The target is the ribosomal processing cysteine protease Prp from Clostridia.

Target sequence: MINAIIYRKDGKICGVELTGHAGYAKAGEDIVCSAVSALTLNTINAIEHFTEIPFRCEADEKKGGFLKVLFPLEGMADHDTQLLLQTLEMGLSAIETEYNRYFTLNDKEV

Starting minibinder sequence: GFRVEQIGGDEVFSEPAIMSERNFEKLLRKAKEDPEEEVKRVKEEVKKNGSVVLDLKYEFQGKTYESILRLTPPN

Structure prediction before any mutation:
């Protein structure tokens, strides 16, 4: 089971967290994991390339897929960053709708 | 990169996490006249002393922010 958390504060996205399974992949689960990872990493790369918003990031392959991305307070005010993060959330939501046996998406207020 | 912890100022998340040199330079561009030189200085200071504390005051899109950061080696 792959879990994603979108962290929000006052209606703005301020963090993204992915937790994966370690070594248990069924065929469908592997494809979903790859899709979720590709969307998330592409979005993070776009924010790094196209915006002035610095972010912090933690990844741990020992747990079989842990990624946490943390945006600063000014990222909540940046239009382009929020649009990219909202686009990511839209894509992750679509994956959950089709593959809810393998992936969950949760929203968490901070 | 650096392991960065928010120890004061304005921030949503205070927990330590990794900031790449590119992202750190972006942050410094808002606060410093010569961000590239400051990155070099901070790298040398962290290598020599194990940590650096920075008090960064900056303006972004008409709002003022302050971040007090402790930077340590990424590992």
């Amino acid at each position: 089971m792959i879990n994603a958390i979108i962290y929000r504060k006052d209606g703005k996205i301020c963090g993204v967290e992915l937790t994966g399974h370690a070594g248990y992949a069924k065929a469908g689960e592997d494809i979903v994991c790859s899709a979720v990872s590709a969307l998330t990493l592409n979005t993070i790369n776009a924010i790094e390339h196209f915006t002035e918003i610095p972010f912090r990031c933690e990844a741990d392959e020992k747990k079989g897929g842990f990624l946490k991305v943390l945006f600063p307070l000014e990222g909540m005010a940046d239009h382009d960053t929020q649009l990219l993060l909202q686009t990511l959330e839209m894509g992750l939501s679509a994956i959950e709708t089709e593959y809810n046996r393998y992936f969950t998406l949760n929203d968490k207020e901070v | 990169g650096f392991r960065v912890e928010q120890i004061g100022g304005d921030e949503v998340f205070s927990e330590p996490a990794i900031m790449s040199e590119r992202n750190f330079e972006k942050l410094l561009r808002k606060a410093k006249e010569d961000p590239e030189e400051e990155v070099k200085r901070v790298k040398e200071e962290v290598k020599k002393n194990g940590s650096v504390v920075l008090d960064l005051k900056y303006e972004f899109q008409g709002k003022t922010y302050e971040s007090i950061l402790r930077l340590t080696p990424p590992n």

All structures and binding effects here are computed, and only experiments could confirm them.

## Variant 1

What does E11→V/T72→S do to the starting binder? It makes a far poorer predicted binder. The binder's loop residue E11 only grazes target P72 and L73, and its T72, in strand 4, has no lasting contact. Yet the variant cannot be placed reliably on the target, a loss these contacts do not explain. The starting sequence remains the working design.

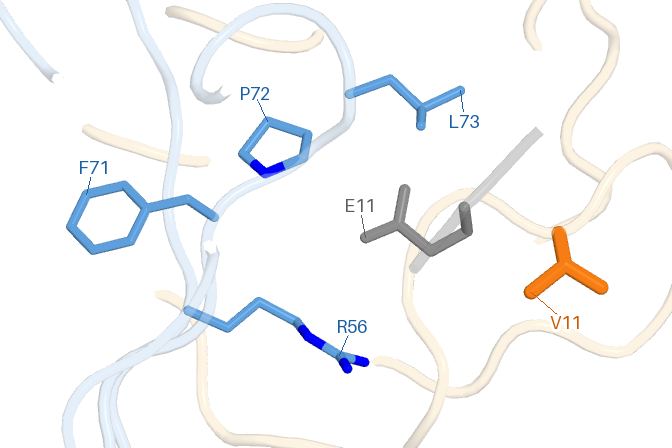
E11→V near target R56, F71, P72 and L73, with the old side chain gray, the new one orange and target residues blue. Here and below, any dashes link polar atoms that lie close in one sampled model; the description keeps to bonds found in a majority of the models.

## Variant 2

How does the binder fare with S20→G/L27→R? The pair is expected to hurt badly and is dropped. The binder's loop residue S20 brushes target E48, while its L27, in helix 1, rests against target P54. The variant has no dependable binding arrangement. A charged arginine may suit the proline ring poorly, or glycine may loosen the loop.

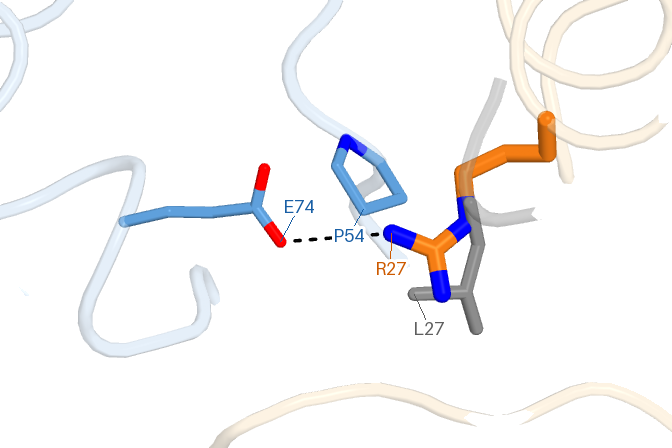
L27→R beside target P54 and E74.

## Variant 3

What follows from N23→F/K30→L, both in the binder's first helix? This variant is expected to be a much weaker binder. N23 lies against target P54 and F55 and hydrogen-bonds to the F55 backbone. K30 bonds to the backbone of target E52 and forms a salt bridge with target E74. Neither hydrophobic replacement can make those polar links, which may be why no convincing complex emerges. Both are discarded.

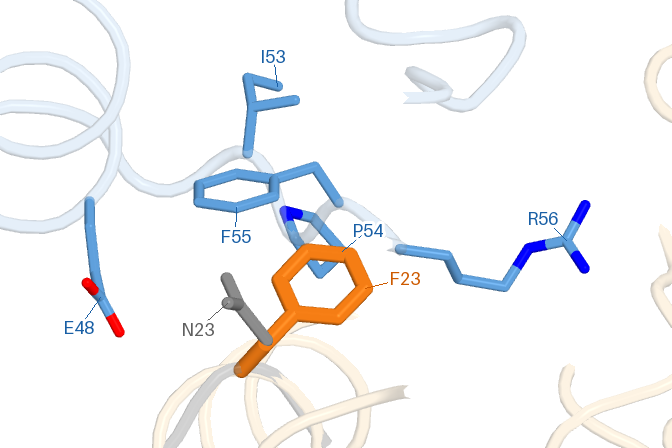
N23→F, overlaid on the earlier design's pose, with target E48, I53, P54, F55 and R56.

## Variant 4

What about K30→F alone? It is predicted to be very harmful, so lysine stays. Phenylalanine offers neither a charge for target E74 nor a side-chain hydrogen bond for the target's E52 backbone, and the binder's placement becomes uncertain. This single change suggests that the lysine's charged tip matters at this acidic patch.

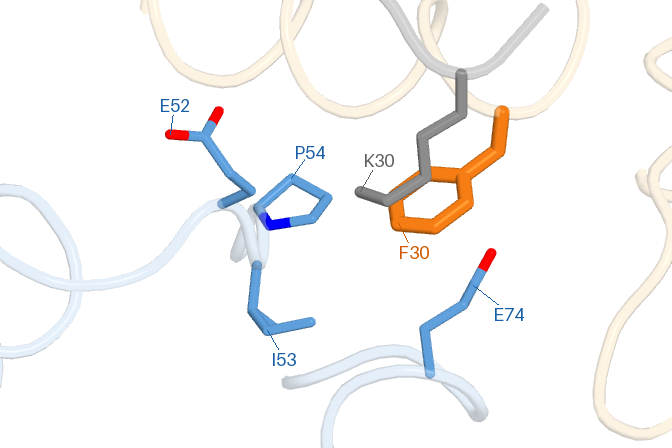
K30→F with target E52, I53, P54 and E74.

## Variant 5

How does the binder's first helix take K26→I/K30→R? The result is a far poorer predicted binder and is set aside. K26 hydrogen-bonds to the backbone of target E48 and T51 and leans on target E52 and P54, whereas the variant finds no clear position. Arginine preserves the charge at position 30, so losing the K26 bonds is a plausible cause, though arginine's different shape could also contribute.

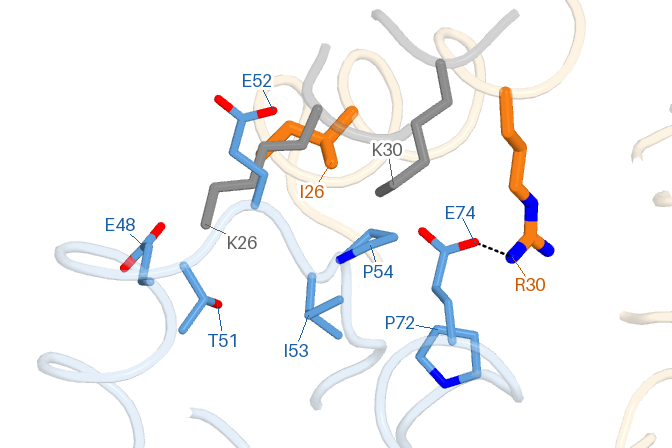
K26→I/K30→R with target E48, T51, E52, I53, P54, P72 and E74.

## Variant 6

What is the effect of V46→L/Q61→K? The variant is expected to be a stronger binder and becomes the working design. Binder position 46, in helix 2, makes no persistent target contact with either side chain. The binder's loop residue Q61 hydrogen-bonds to target D78, while K61 only skims target A77, D78 and H79. Elsewhere, binder S20 gains a hydrogen bond to target E48. Lysine may suit the nearby negative charge, or leucine may firm up the fold, but neither can be credited alone.

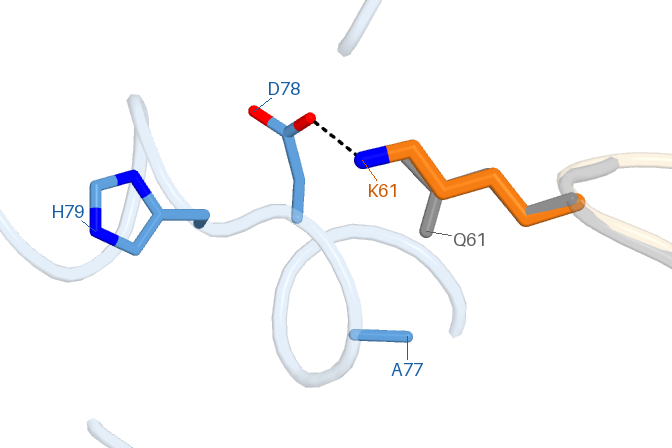
Q61→K near target A77, D78 and H79.

## Variant 7

Does R22→K, in the binder's first helix, make a difference? It is predicted to be harmless but brings no gain, so R22 stays. Both side chains lie against target E48, suggesting that either long, positively charged residue serves beside this glutamate.

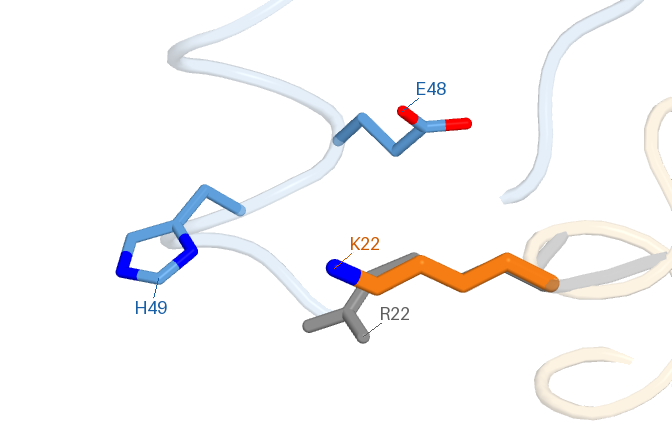
R22→K beside target E48 and H49.

## Variant 8

Where does P16→Y/F60→K lead? It is expected to hurt greatly and is not kept. The binder's loop residue P16 has only glancing contact with target R56 and E58, but its F60, in strand 3, sits against target I53, E74 and D78. No reliable complex is predicted afterward. Despite the acidic neighbours, lysine may be a poor substitute for a broad ring, or replacing proline may unsettle the loop.

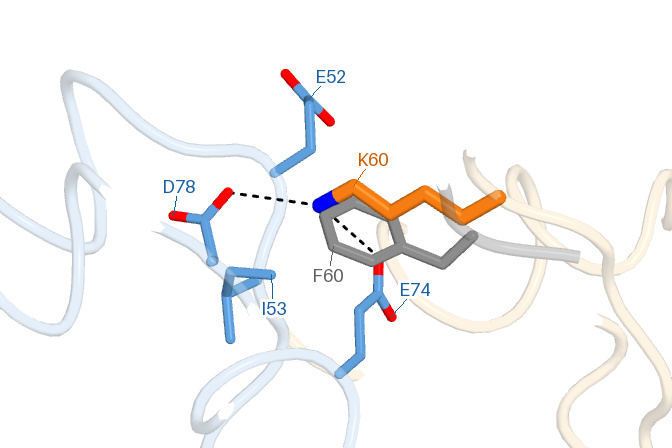
F60→K with target E52, I53, E74 and D78.

## Variant 9

What comes of E5→D/I18→M, in the binder's first and second strands? Predicted binding is about the same, and the working design is unchanged. Binder position 5 loses a faint contact with target R56. M18 keeps the backbone-to-backbone hydrogen bond that I18 makes with target C57 and adds a backbone bond to target E58. Binder K26 also gains contacts with target I47, E48 and I53. Extra contacts evidently need not improve the prediction.

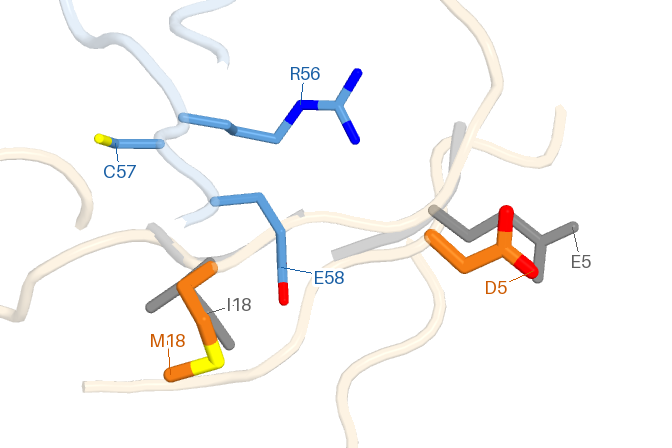
E5→D/I18→M with target R56, C57 and E58.

## Variant 10

How do the binder's loops respond to F13→Y/K61→G? The pair is predicted to be very harmful and is left behind. F13 nestles among target Y7, C14, L70 and V110, with a backbone hydrogen bond to target R56, while K61 makes only light contact around target D78. The variant's placement is doubtful. Tyrosine's hydroxyl may fit poorly in that largely hydrophobic site, though glycine also removes a charge and adds flexibility.

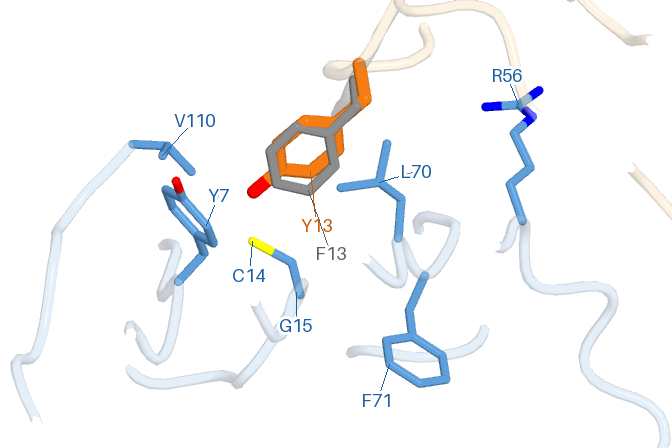
F13→Y among target Y7, C14, G15, R56, L70, F71 and V110.

## Variant 11

What happens with I18→K in the binder's second strand? A much weaker binder is expected, so isoleucine stays. The backbone of I18 pairs with that of target C57, but the variant has no well-defined bound position. Lysine could make the same bond, so that contact does not explain the loss. Since methionine is tolerated, the position probably prefers a nonpolar side chain.

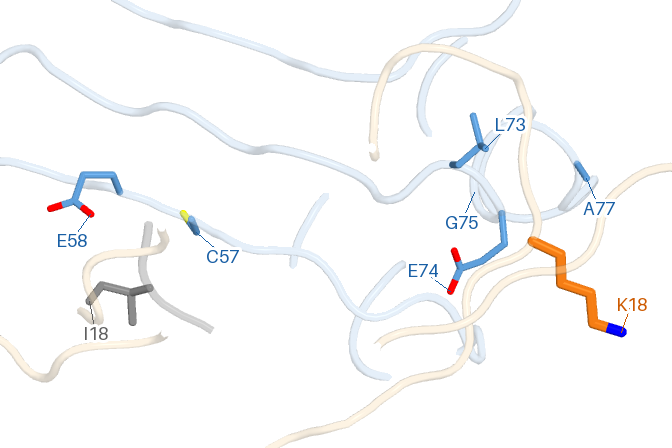
I18→K, overlaid on the earlier design's pose, with target C57, E58, L73, E74, G75 and A77.

## Variant 12

How does S14→L/L27→I compare with the working design? It is a far poorer predicted binder and goes no further. The binder's loop residue S14 grazes target R56 and its L27 meets target P54, while the variant yields no trustworthy complex. Isoleucine branches closer to the backbone and may fit the helix or the proline less well, or the bulkier L14 may distort its loop.

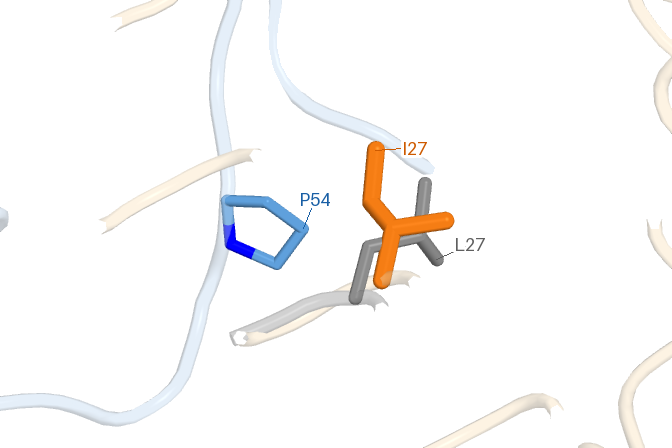
L27→I beside target P54.

## Variant 13

What does A17→L do in the binder's second strand? It is expected to help, and it joins V46→L/Q61→K in the working design. Alanine reaches only target R56, whereas leucine also lies against target C57, E58, K68 and L70. Binder I18 now rests on target E58, although binder S20 loses its hydrogen bond to target E48. The larger side chain probably fills spare room over the target's strands, meeting L70 and the hydrocarbon stems of the charged residues.

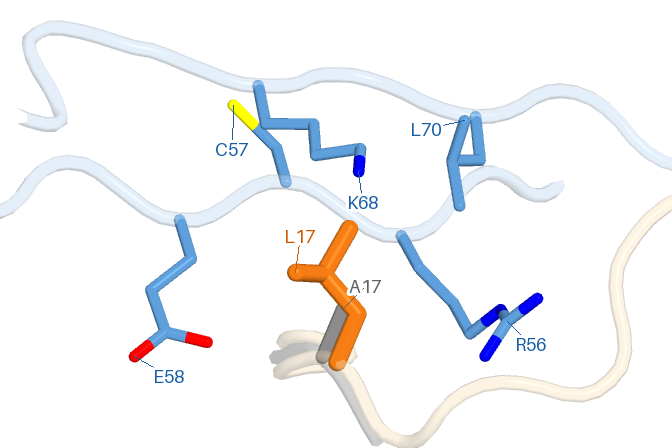
A17→L with target R56, C57, E58, K68 and L70.

## Variant 14

What results from E11→S/K30→L? The pair is expected to hurt severely and is rejected. The binder's loop position 11 goes from no regular contact to brushing target L73. L30 only skims target E52, P54 and E74, giving up the lysine's hydrogen bond and salt bridge. A new contact between binder V12 and target V110 does not appear to compensate. Given the result for K30→F, losing lysine is the likelier cause.

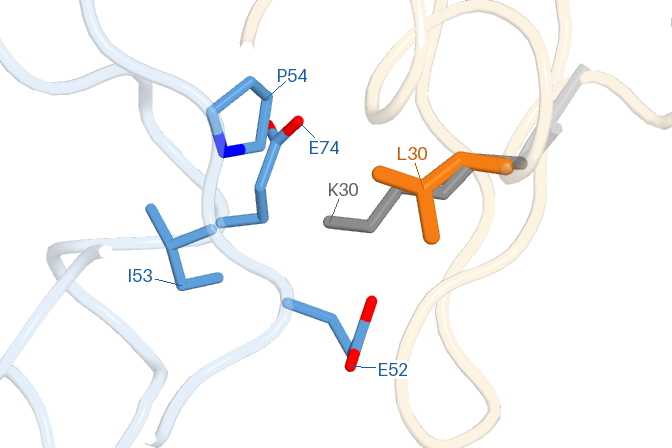
K30→L with target E52, I53, P54 and E74.

## Variant 15

How does T72→S, in the binder's fourth strand, fare by itself? It is predicted to be very harmful, and threonine is retained. Neither residue makes sustained contact with the target, yet binder I18 loses its contact with target E58, and binder K30 its bond to the target's E52 backbone. Threonine favors strands more than serine does, so the effect may travel through the fold. It could also account for variant 1.

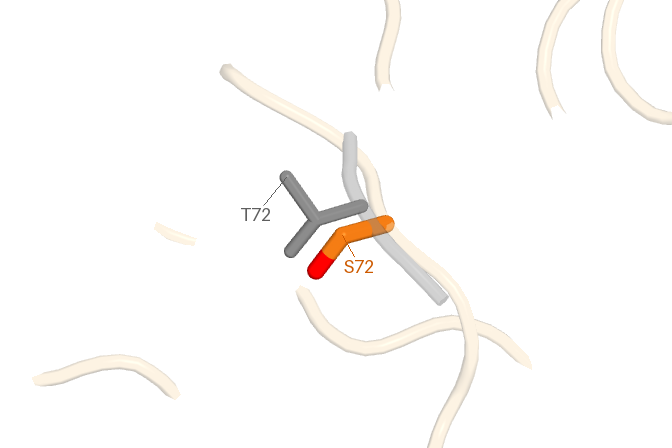
T72→S, with no target residue close enough to be drawn.

## Variant 16

What if the binder's first strand carries V4→E? This variant is expected to be a much weaker binder, so valine stays. V4 rests against target R56 and makes a backbone hydrogen bond to it, but with glutamate the complex cannot be modelled with confidence. Although glutamate could pair with arginine, valine's compact, strand-favoring shape seems to matter more.

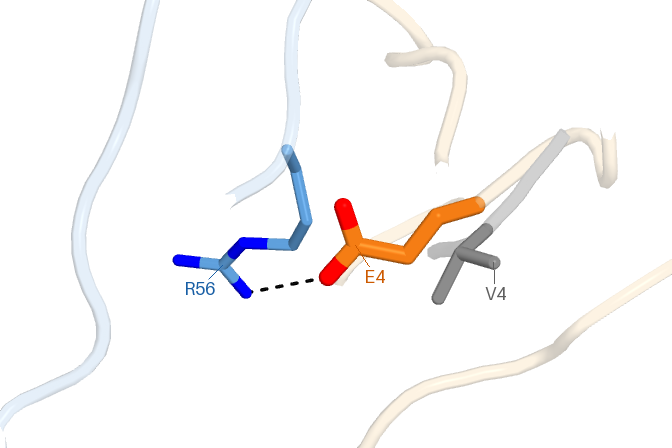
V4→E beside target R56.

## Variant 17

What does R22→F/K26→L mean for the binder's first helix? It gives a far poorer predicted binder and is not adopted. R22 lies against target E48, and K26 bonds to the target backbone at E48 and T51. With both replaced, no clear binding arrangement emerges. Hydrophobic side chains probably suit this acidic surface poorly, consistent with variant 5, though neither change is tested alone.

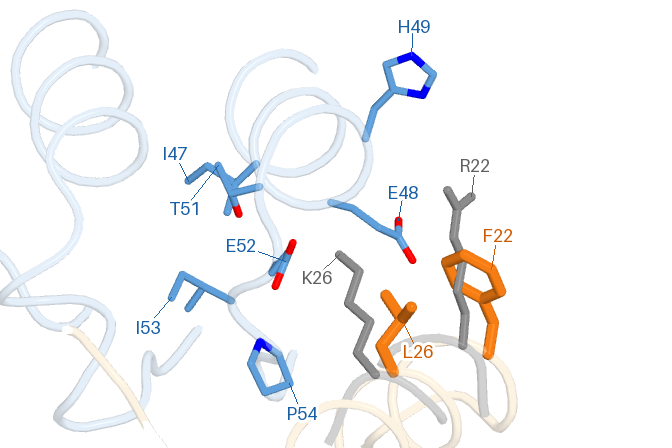
R22→F/K26→L, overlaid on the earlier design's pose, with target I47, E48, H49, T51, E52, I53 and P54.

## What the target wants

The best design is variant 13, which carries A17→L/V46→L/Q61→K and is a far better predicted binder than the start. Its interface is modelled with confidence, and in this complex binder K61 forms a salt bridge with target D78.

Final sequence: GFRVEQIGGDEVFSEPLIMSERNFEKLLRKAKEDPEEEVKRVKEELKKNGSVVLDLKYEFKGKTYESILRLTPPN

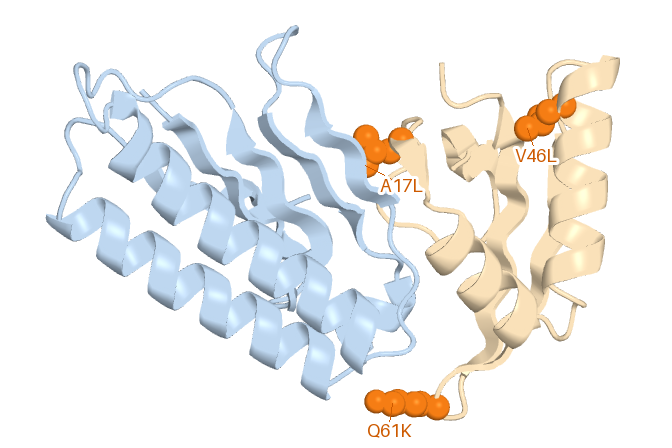
The whole final complex, with the target pale blue, the binder pale orange and side chains that differ from the start as orange spheres.

Along the target strand from R56 to E58, the predictions favor backbone hydrogen bonds supported by nonpolar binder side chains: valine at 4, leucine at 17, and isoleucine or methionine at 18. Binder R3 and E15, never varied, add salt bridges to target E58 and K68, respectively.

Facing target E48, E52 and E74, they favor positive residues on the binder's first helix: arginine or lysine at 22, and lysine at 26 and especially 30. Binder N23 and L27 meet target P54, while binder F13 and F60 supply rings near target L70 and I53. These look worth keeping, although they, like K26, are changed only in pairs.

The predictions argue against glutamate at binder position 4, lysine at 18, and hydrophobic replacements for the lysines at 26 and 30. They also favor keeping binder T72, which matters even without a lasting contact with the target.